Designing a minibinder against a phosphate ABC transporter substrate-binding protein

The target is a phosphate ABC transporter substrate-binding protein from Gammaproteobacteria. Its site includes a helical face bearing Q91, R92, W94, L95, R96, A98 and F99. Around this lie K70, a loop containing R102, D104, P105 and P106, and the strand residues R107 and F108.

Target sequence: MSKKLSLLALLALLPLTAQADGQWIMIVHQSETGSQAASRRSLPDPRSVLMGRQVRWEDGSNIDLVLPSKASGVLDELSTVLGLRDASAFQRHWLRLAFGGRADPPRFLGSTEEILQFVRATPGAASVIWSESIDNLGVDTSPL

Starting binder sequence: SRYARYARRFLRRFLDGGFDPEDFDIEEIREYLKDDDDDDEIDDEEWEEFKEEFEELLRELQQ

In silico complex, binder last:
């Protein structure tokens, strides 16, 4: 009678391994938990969003982009991951897009917690964080 | 000029983000403006007007 209990114990013994070194992830507003609504929205390529090549969601609405401020100390490293030399090159890239009429300039926030709170609360928002976990963030995630 | 409104919003957002005003290369901006609508590049008079407005805005924001 108790032979099938080992399947449940097996599932309990497969914990997700936290990545000790972390990774850059795009985060996207998650409209509803425990439903199929969040899975219906196709997530665009994170690099295209963060570089302003993709400025609209699939439904045609504008992406409300937020990035770490330069003072956070992480923007140079993020810029390098995106294929730019540093935060100054990132600034010049966005300057070109904005004055060329291609995109609005992004917003900037000074901490990961502020970014998470904004994206959780704002439909259509997207951002990027360095994170050691992809679970329990209250947002949709897509690794760079 | 017609560029002043979004130049102010752009500068405000980037300065609030901690970018150094010296990282705004004014001559580089001219290159971006000439491709705005596949028309002729911004002429010298429009450019001088924009440049004066942009530099005045930078002075305002650094006070």
């Amino acid at each position: 009678m108790s032979k099938k209990l080992s399947l449940l114990a097996l599932l309990a013994l497969l914990p997700l391994t936290a990545q000790a070194d972390g990774q850059w992830i795009m985060i996207v507003h998650q409209s509803e938990t425990g439903s199929q609504a969040a899975s219906r929205r196709s997530l665009p390529d994170p690099r295209s969003v963060l570089m302003g090549r993709q400025v609209r969601w699939e439904d045609g609405s504008n992406i409300d982009l937020v990035l770490p401020s330069k003072a956070s100390g992480v923007l140079d490293e993020l810029s390098t991951v995106l294929g730019l030399r540093d935060a100054s090159a990132f600034q010049r890239h966005w300057l070109r897009l904005a004055f060329g009429g291609r995109a609005d300039p992004p917003r900037f926030l000074g901490s990961t917690e502020e970014i998470l709170q904004f994206v959780r609360a704002t439909p259509g928002a997207a951002s990027v964080i360095w994170s050691e976990s992809i679970d329990n963030l209250g947002v949709d995630t897509s690794p760079l | 000029s017609r560029y002043a409104r979004y130049a102010r919003r752009f500068l405000r957002r980037f300065l609030d983000g901690g970018f150094d005003p010296e990282d705004f290369d004014i001559e580089e901006i001219r290159e971006y403006l000439k491709d705005d609508d596949d028309d002729d590049e911004i002429d010298d008079e429009e450019w001088e007007e924009f440049k004066e407005e942009f530099e005045e805005l930078l002075r305002e924001l650094q006070q």

The binder has three helices and 63 residues, so higher residue numbers always belong to the target. All structures here are predicted, and the effect of each substitution is inferred from those models rather than measured. Each step is compared with the working design, the best obtained so far.

1. F24→N, in the loop after binder helix 1, is disfavored by the calculation. The phenylalanine rests against target Q91, whereas the asparagine variant has no reliable placement on the target. A small polar group may be a poor replacement for the ring's broad surface. F24 stays.

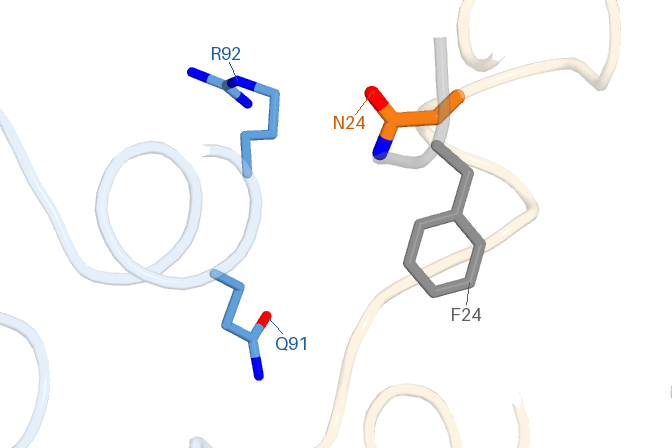
Binder F24→N near target Q91 and R92, with the old side chain gray, the new one orange and target residues blue. In every panel, a dashed line is a polar contact in that particular model; the text counts only contacts that most of the models share.

2. With F10→Y and F14→R together in helix 1, predicted binding is much weaker. F10 touches target L95, A98, F99 and P105, and F14 touches Q91, P105, P106 and F108. The variant cannot be docked with confidence. Burying a hydroxyl or a charge on this largely nonpolar surface could be costly, though their effects cannot be separated. Both are discarded.

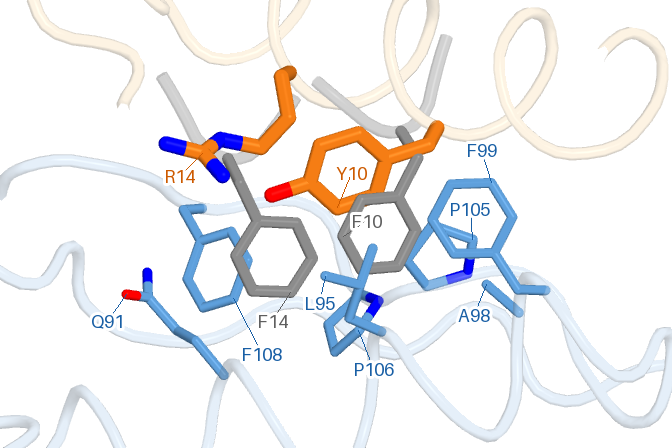
Binder F10→Y and F14→R among target L95, A98, F99, P105 and F108.

3. G18→L, just beyond helix 1, weakens predicted binding. The glycine only grazes target K70, and the leucine variant yields no dependable complex. Glycine may permit a backbone turn that leucine strains, so it is retained.

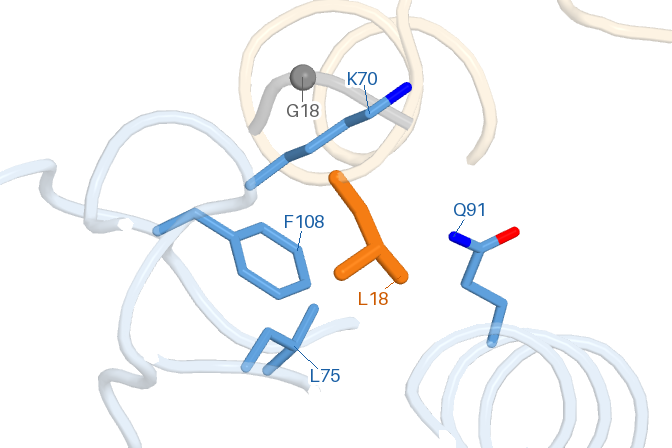
Binder G18→L beside target K70, L75, Q91 and F108.

4. A7→I, in helix 1, is favored by the calculation. Both side chains touch target F99, but the larger isoleucine probably covers the ring more fully. Elsewhere, binder Y6 gains contact with target A98, while binder Y32 loses L95. I7 enters the working design.

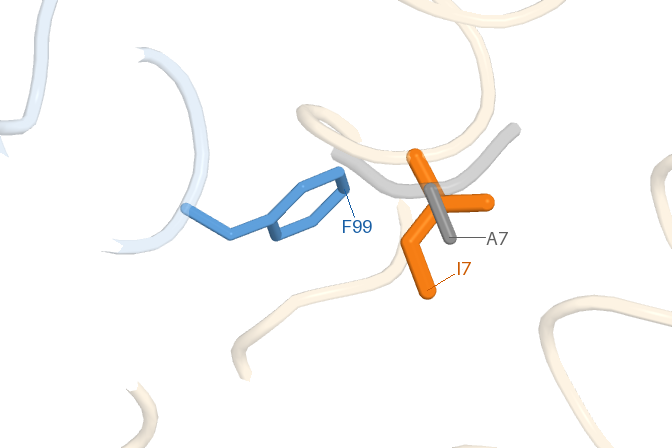
Binder A7→I next to target F99.

5. The pair F24→Y and I29→K gives weaker predicted binding. The tyrosine makes no consistent target contact, giving up Q91. In helix 2, isoleucine spans target L95 and F99, but lysine reaches only F99 and brings a charge to a nonpolar patch. Either loss could matter, and neither substitution is kept.

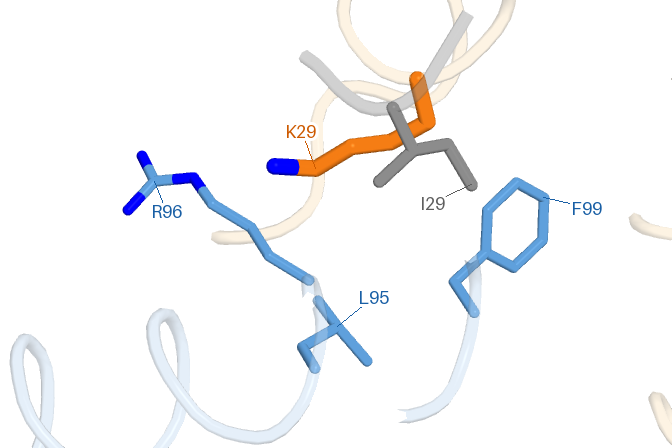
Binder I29→K near target L95, R96 and F99.

6. F19→Q with F50→W is strongly disfavored by the calculation. The loop residue F19 lies against target K70, L75, A87, Q91 and F108, while F50 reaches F99 from helix 3. The variant has no trustworthy binding geometry. Removing one ring may cost packing, and enlarging the other may crowd the helices. The working design stands.

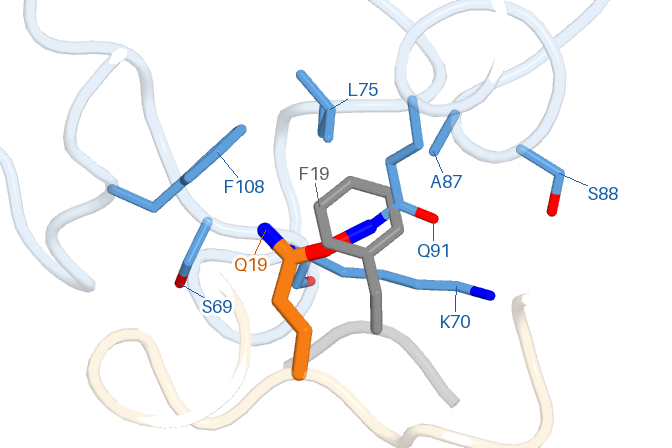
Binder F19→Q amid target K70, L75, A87, Q91 and F108.

7. Predicted binding is stronger with F10→T. The phenylalanine in the working design touches target L95, A98 and P105, whereas threonine touches F99 and P105. Binder L11 now reaches F99, F14 reaches L95, and the G17 backbone hydrogen-bonds to Q91. In exchange, binder R9 loses its salt bridge to D104, and F19 leaves K70 and L75. The smaller side chain seems to let helix 1 settle differently. T10 is carried forward.

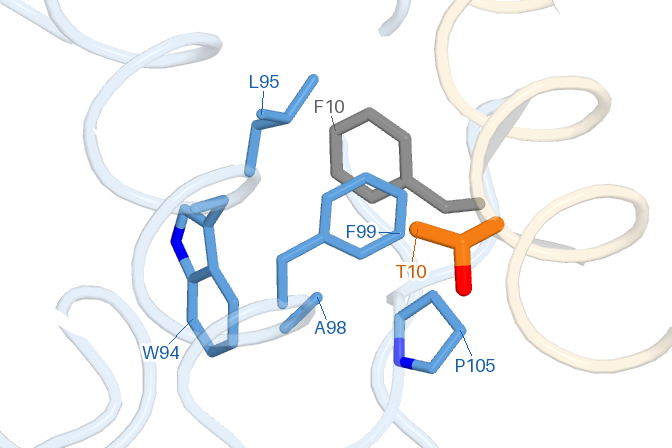
Binder F10→T facing target L95, A98, F99 and P105.

8. The calculation favors Y6→F together with D23→E. Position 6, in helix 1, keeps target F99 but gives up packing and a hydrogen bond at A98. In the loop, D23 hydrogen-bonds to target S88 and, through a backbone interaction, to R92, while the longer glutamate forms a salt bridge with R92. Binder Y32 gains L95 and F99, as I7 and L11 lose F99 and F14 loses Q91. The charge pair is a plausible benefit, but neither substitution is tested alone. Both are adopted.

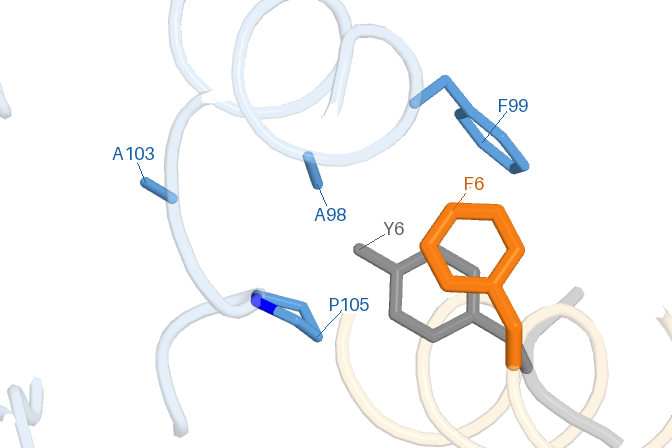
Binder Y6→F near target A98, F99 and P105.

9. Y32→M and D36→N make predicted binding much weaker. In helix 2, tyrosine covers target L95, R96 and F99, and methionine retains only the last two. The loop asparagine gains G100, but the bridge from binder E23 to R92 disappears, as does binder F54's contact with F99. Losing both a flat ring and a negative charge near target arginines may explain the decline. The pair is rejected.

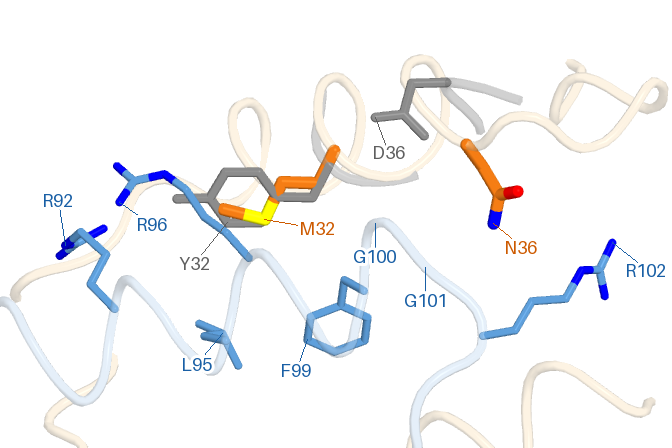
Binder Y32→M and D36→N by target L95, R96, F99, G100 and R102.

10. Y32→N on its own is disfavored by the calculation. Asparagine touches only target R96, and the E23 bridge is again lost, although binder I7 and L11 regain F99. As in the previous step, tyrosine appears better able to span L95, R96 and F99. It remains in place.

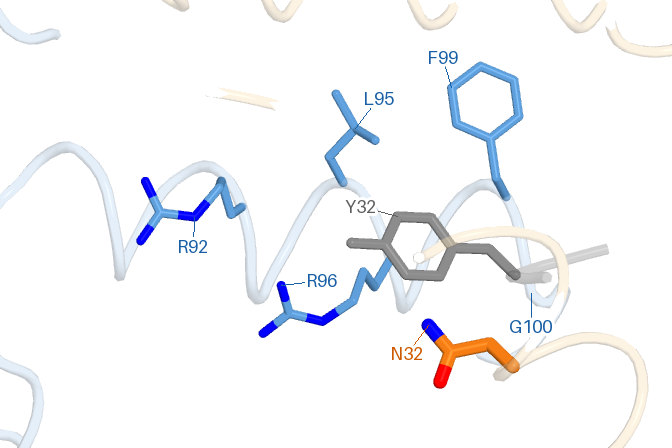
Binder Y32→N opposite target L95, R96 and F99.

11. For D16→T, near the end of helix 1, predicted binding is far weaker. Aspartate merely brushes target S69 and F108, and threonine has no lasting contact. Binder F14 gains P106, while E23 loses its bridge to R92. These changes do not readily explain so large an effect. D16 is kept.

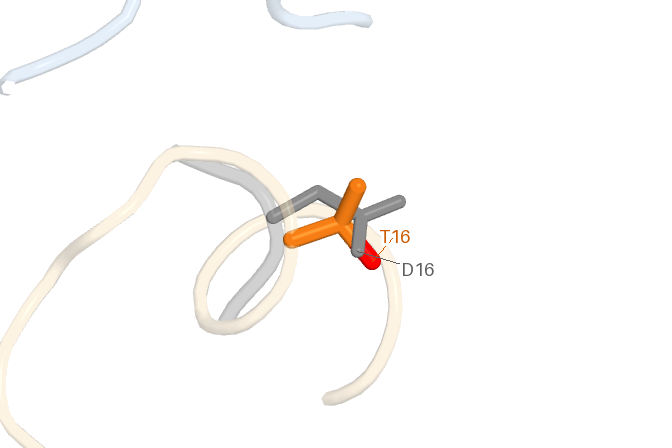
Binder D16→T, with no target residue close enough to be drawn.

12. The charge reversal E28→K, in helix 2, weakens predicted binding. Glutamate lies at the edge of contact with target R92, and lysine finds no consistent partner. Binder F19 gains F108, but G17 loses its bond to Q91. Repulsion from the arginine could act even without close contact. The working design retains E28.

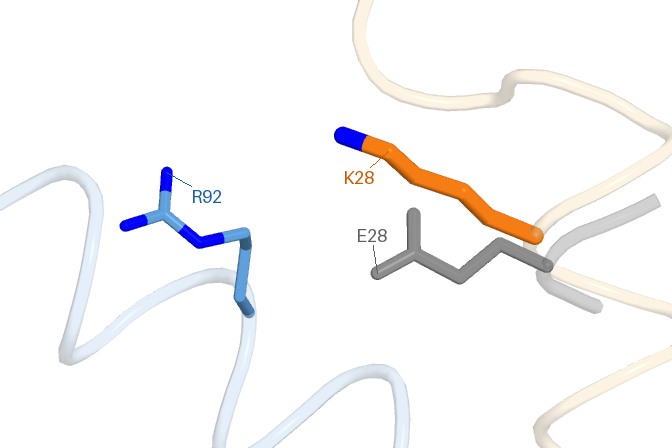
Binder E28→K near target R92.

13. R9→Y combined with R13→F, both in helix 1, is heavily disfavored by the calculation. Tyrosine packs against target P105, which R9 only skims, while binder T10 loses that contact. Phenylalanine preserves R13's packing with P105 and R107 but cannot make its hydrogen bond to the P105 backbone. That bond may be worth more than relief from the like charge of R107. Both arginines stay.

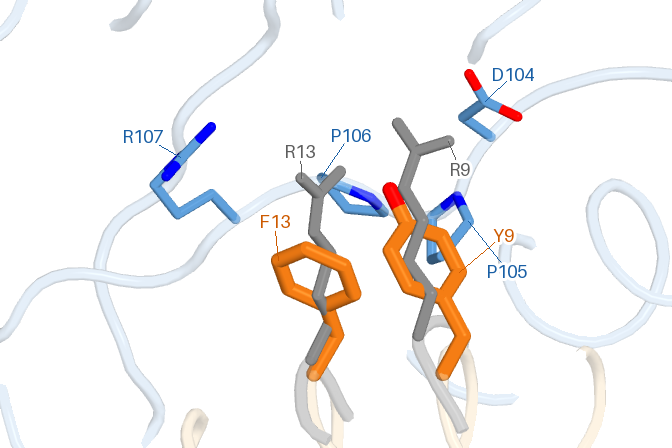
Binder R9→Y and R13→F along target D104, P105, P106 and R107.

14. Predicted binding is also much weaker with F6→L and R13→W. Leucine still touches target F99. Tryptophan spreads over Q91, W94, L95, P105, P106 and F108, hydrogen-bonding to the backbone of P106 instead of P105. However, binder F14 loses W94 and F108, and T10 loses P105. The large ring may be competing with its neighbors, so its extra contacts need not mean a better fit. Neither substitution is retained.

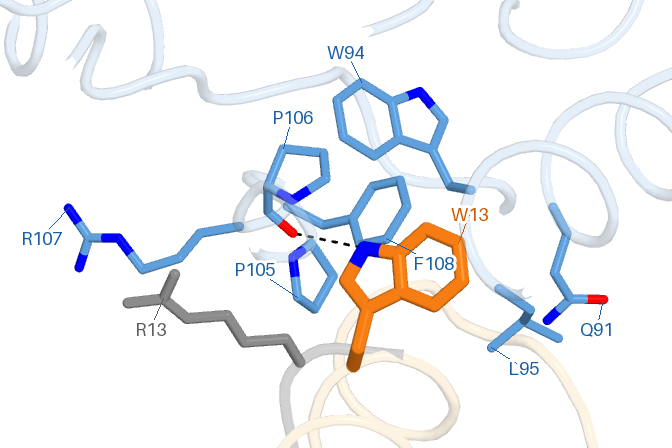
Binder R13→W against target Q91, W94, L95, P105, P106 and F108.

15. The calculation strongly disfavors G17→M with G18→T. At the end of helix 1, the G17 backbone hydrogen-bonds to the backbone of target K70 and to Q91, while G18 lightly touches both residues. No convincing complex is obtained for the variant. Side chains here probably obstruct the close approach or distort the turn, consistent with step 3. The glycines remain.

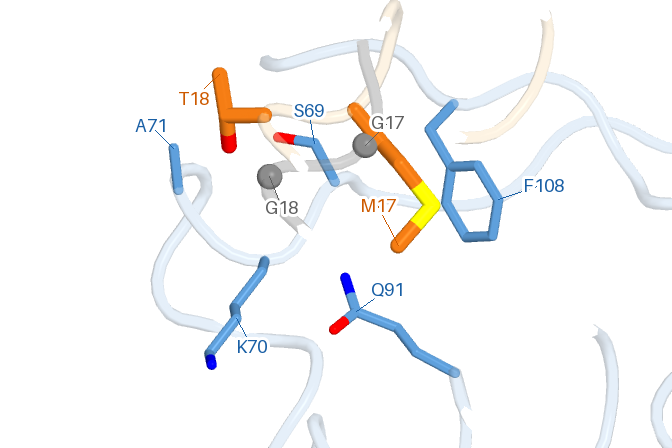
Binder G17→M and G18→T close to target S69, K70 and Q91.

16. F19→E leads to weaker predicted binding. Glutamate forms a salt bridge with target K70 but gives up the ring's packing on Q91 and L95, and binder E23 loses its bridge to R92. The new charge pair apparently does not repay these losses. The substitution is dropped.

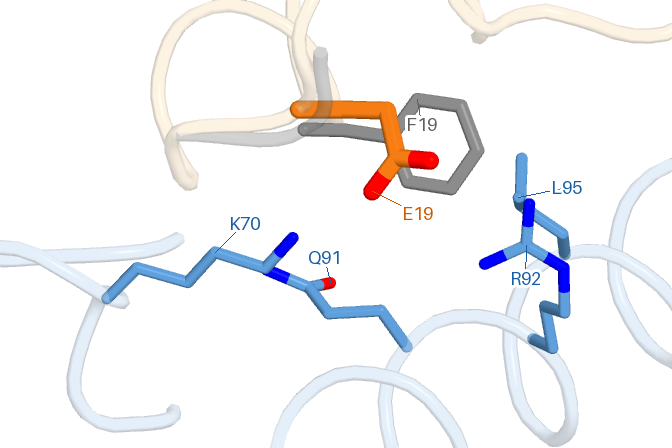
Binder F19→E near target K70, Q91, R92 and L95.

17. F19→Y together with D35→E gives stronger predicted binding. Tyrosine preserves the packing on target Q91 and L95. In helix 2, D35 has no regular partner, whereas the longer glutamate packs against target R96, forms a salt bridge with it and makes a backbone hydrogen bond with R102. The new contacts point to E35, although its contribution is not isolated. Both join the working design.

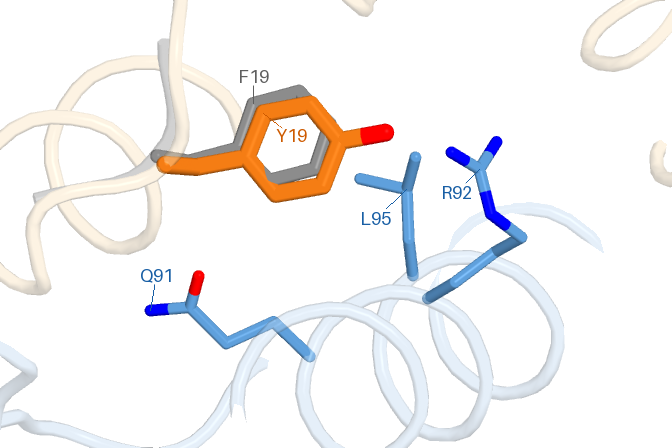
Binder F19→Y beside target Q91, R92 and L95.

18. With Y19→W, predicted binding becomes much weaker. Tryptophan keeps target Q91 but trades L95 for K70, L75 and F108. Binder E23 gains a bridge to K70, yet G17 loses its bond to Q91 and I29 loses L95. The bulkier ring seems to shift the loop at its neighbors' expense. Y19 stays.

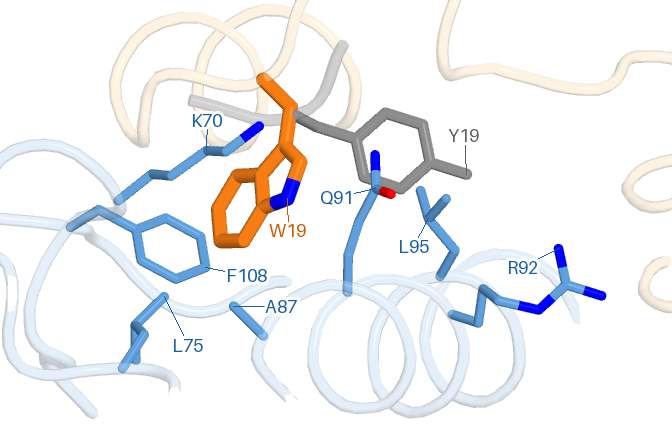
Binder Y19→W among target K70, L75, Q91, L95 and F108.

The best design is that of step 17, carrying Y6→F, A7→I, F10→T, F19→Y, D23→E and D35→E. Its interface is modelled with confidence, and its predicted binding is much stronger than that of the starting binder.

Final binder sequence: SRYARFIRRTLRRFLDGGYDPEEFDIEEIREYLKEDDDDDEIDDEEWEEFKEEFEELLRELQQ

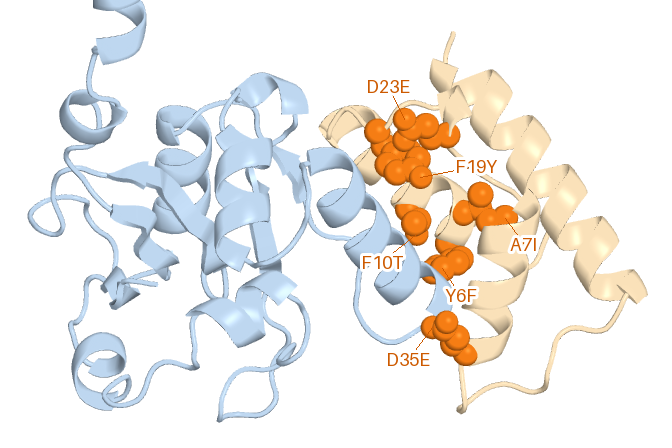
The final complex, with the target pale blue, the binder pale orange and side chains that differ from the start shown as orange spheres.

The predictions favor a nonpolar center built around target L95 and F99. Binder F6, T10, L33, F50 and F54 surround F99, while F14, Y19 and F24 meet L95, and I29 and Y32 span both. Size matters as well as chemistry. The models prefer isoleucine to alanine at position 7, threonine to phenylalanine at 10, and a single aromatic ring at 19, 24 and 32.

At the rim, the predictions favor acidic side chains that reach the target's arginines: binder E23 pairs with R92, E35 with R96 and D37 with R102. Along the target's loop, binder R9 pairs with D104 and R13 bonds to the P105 backbone. Glycines at 17 and 18 appear to allow close approach to K70 and Q91.

The calculations argue against small polar residues at binder positions 24 and 32, glutamate or tryptophan at 19, lysine at 28, threonine at 16, and added bulk in the glycine turn. Aromatic replacements for R13 also fare poorly, though they are tested only in pairs. A new contact seems useful chiefly when the interface as a whole can accommodate it.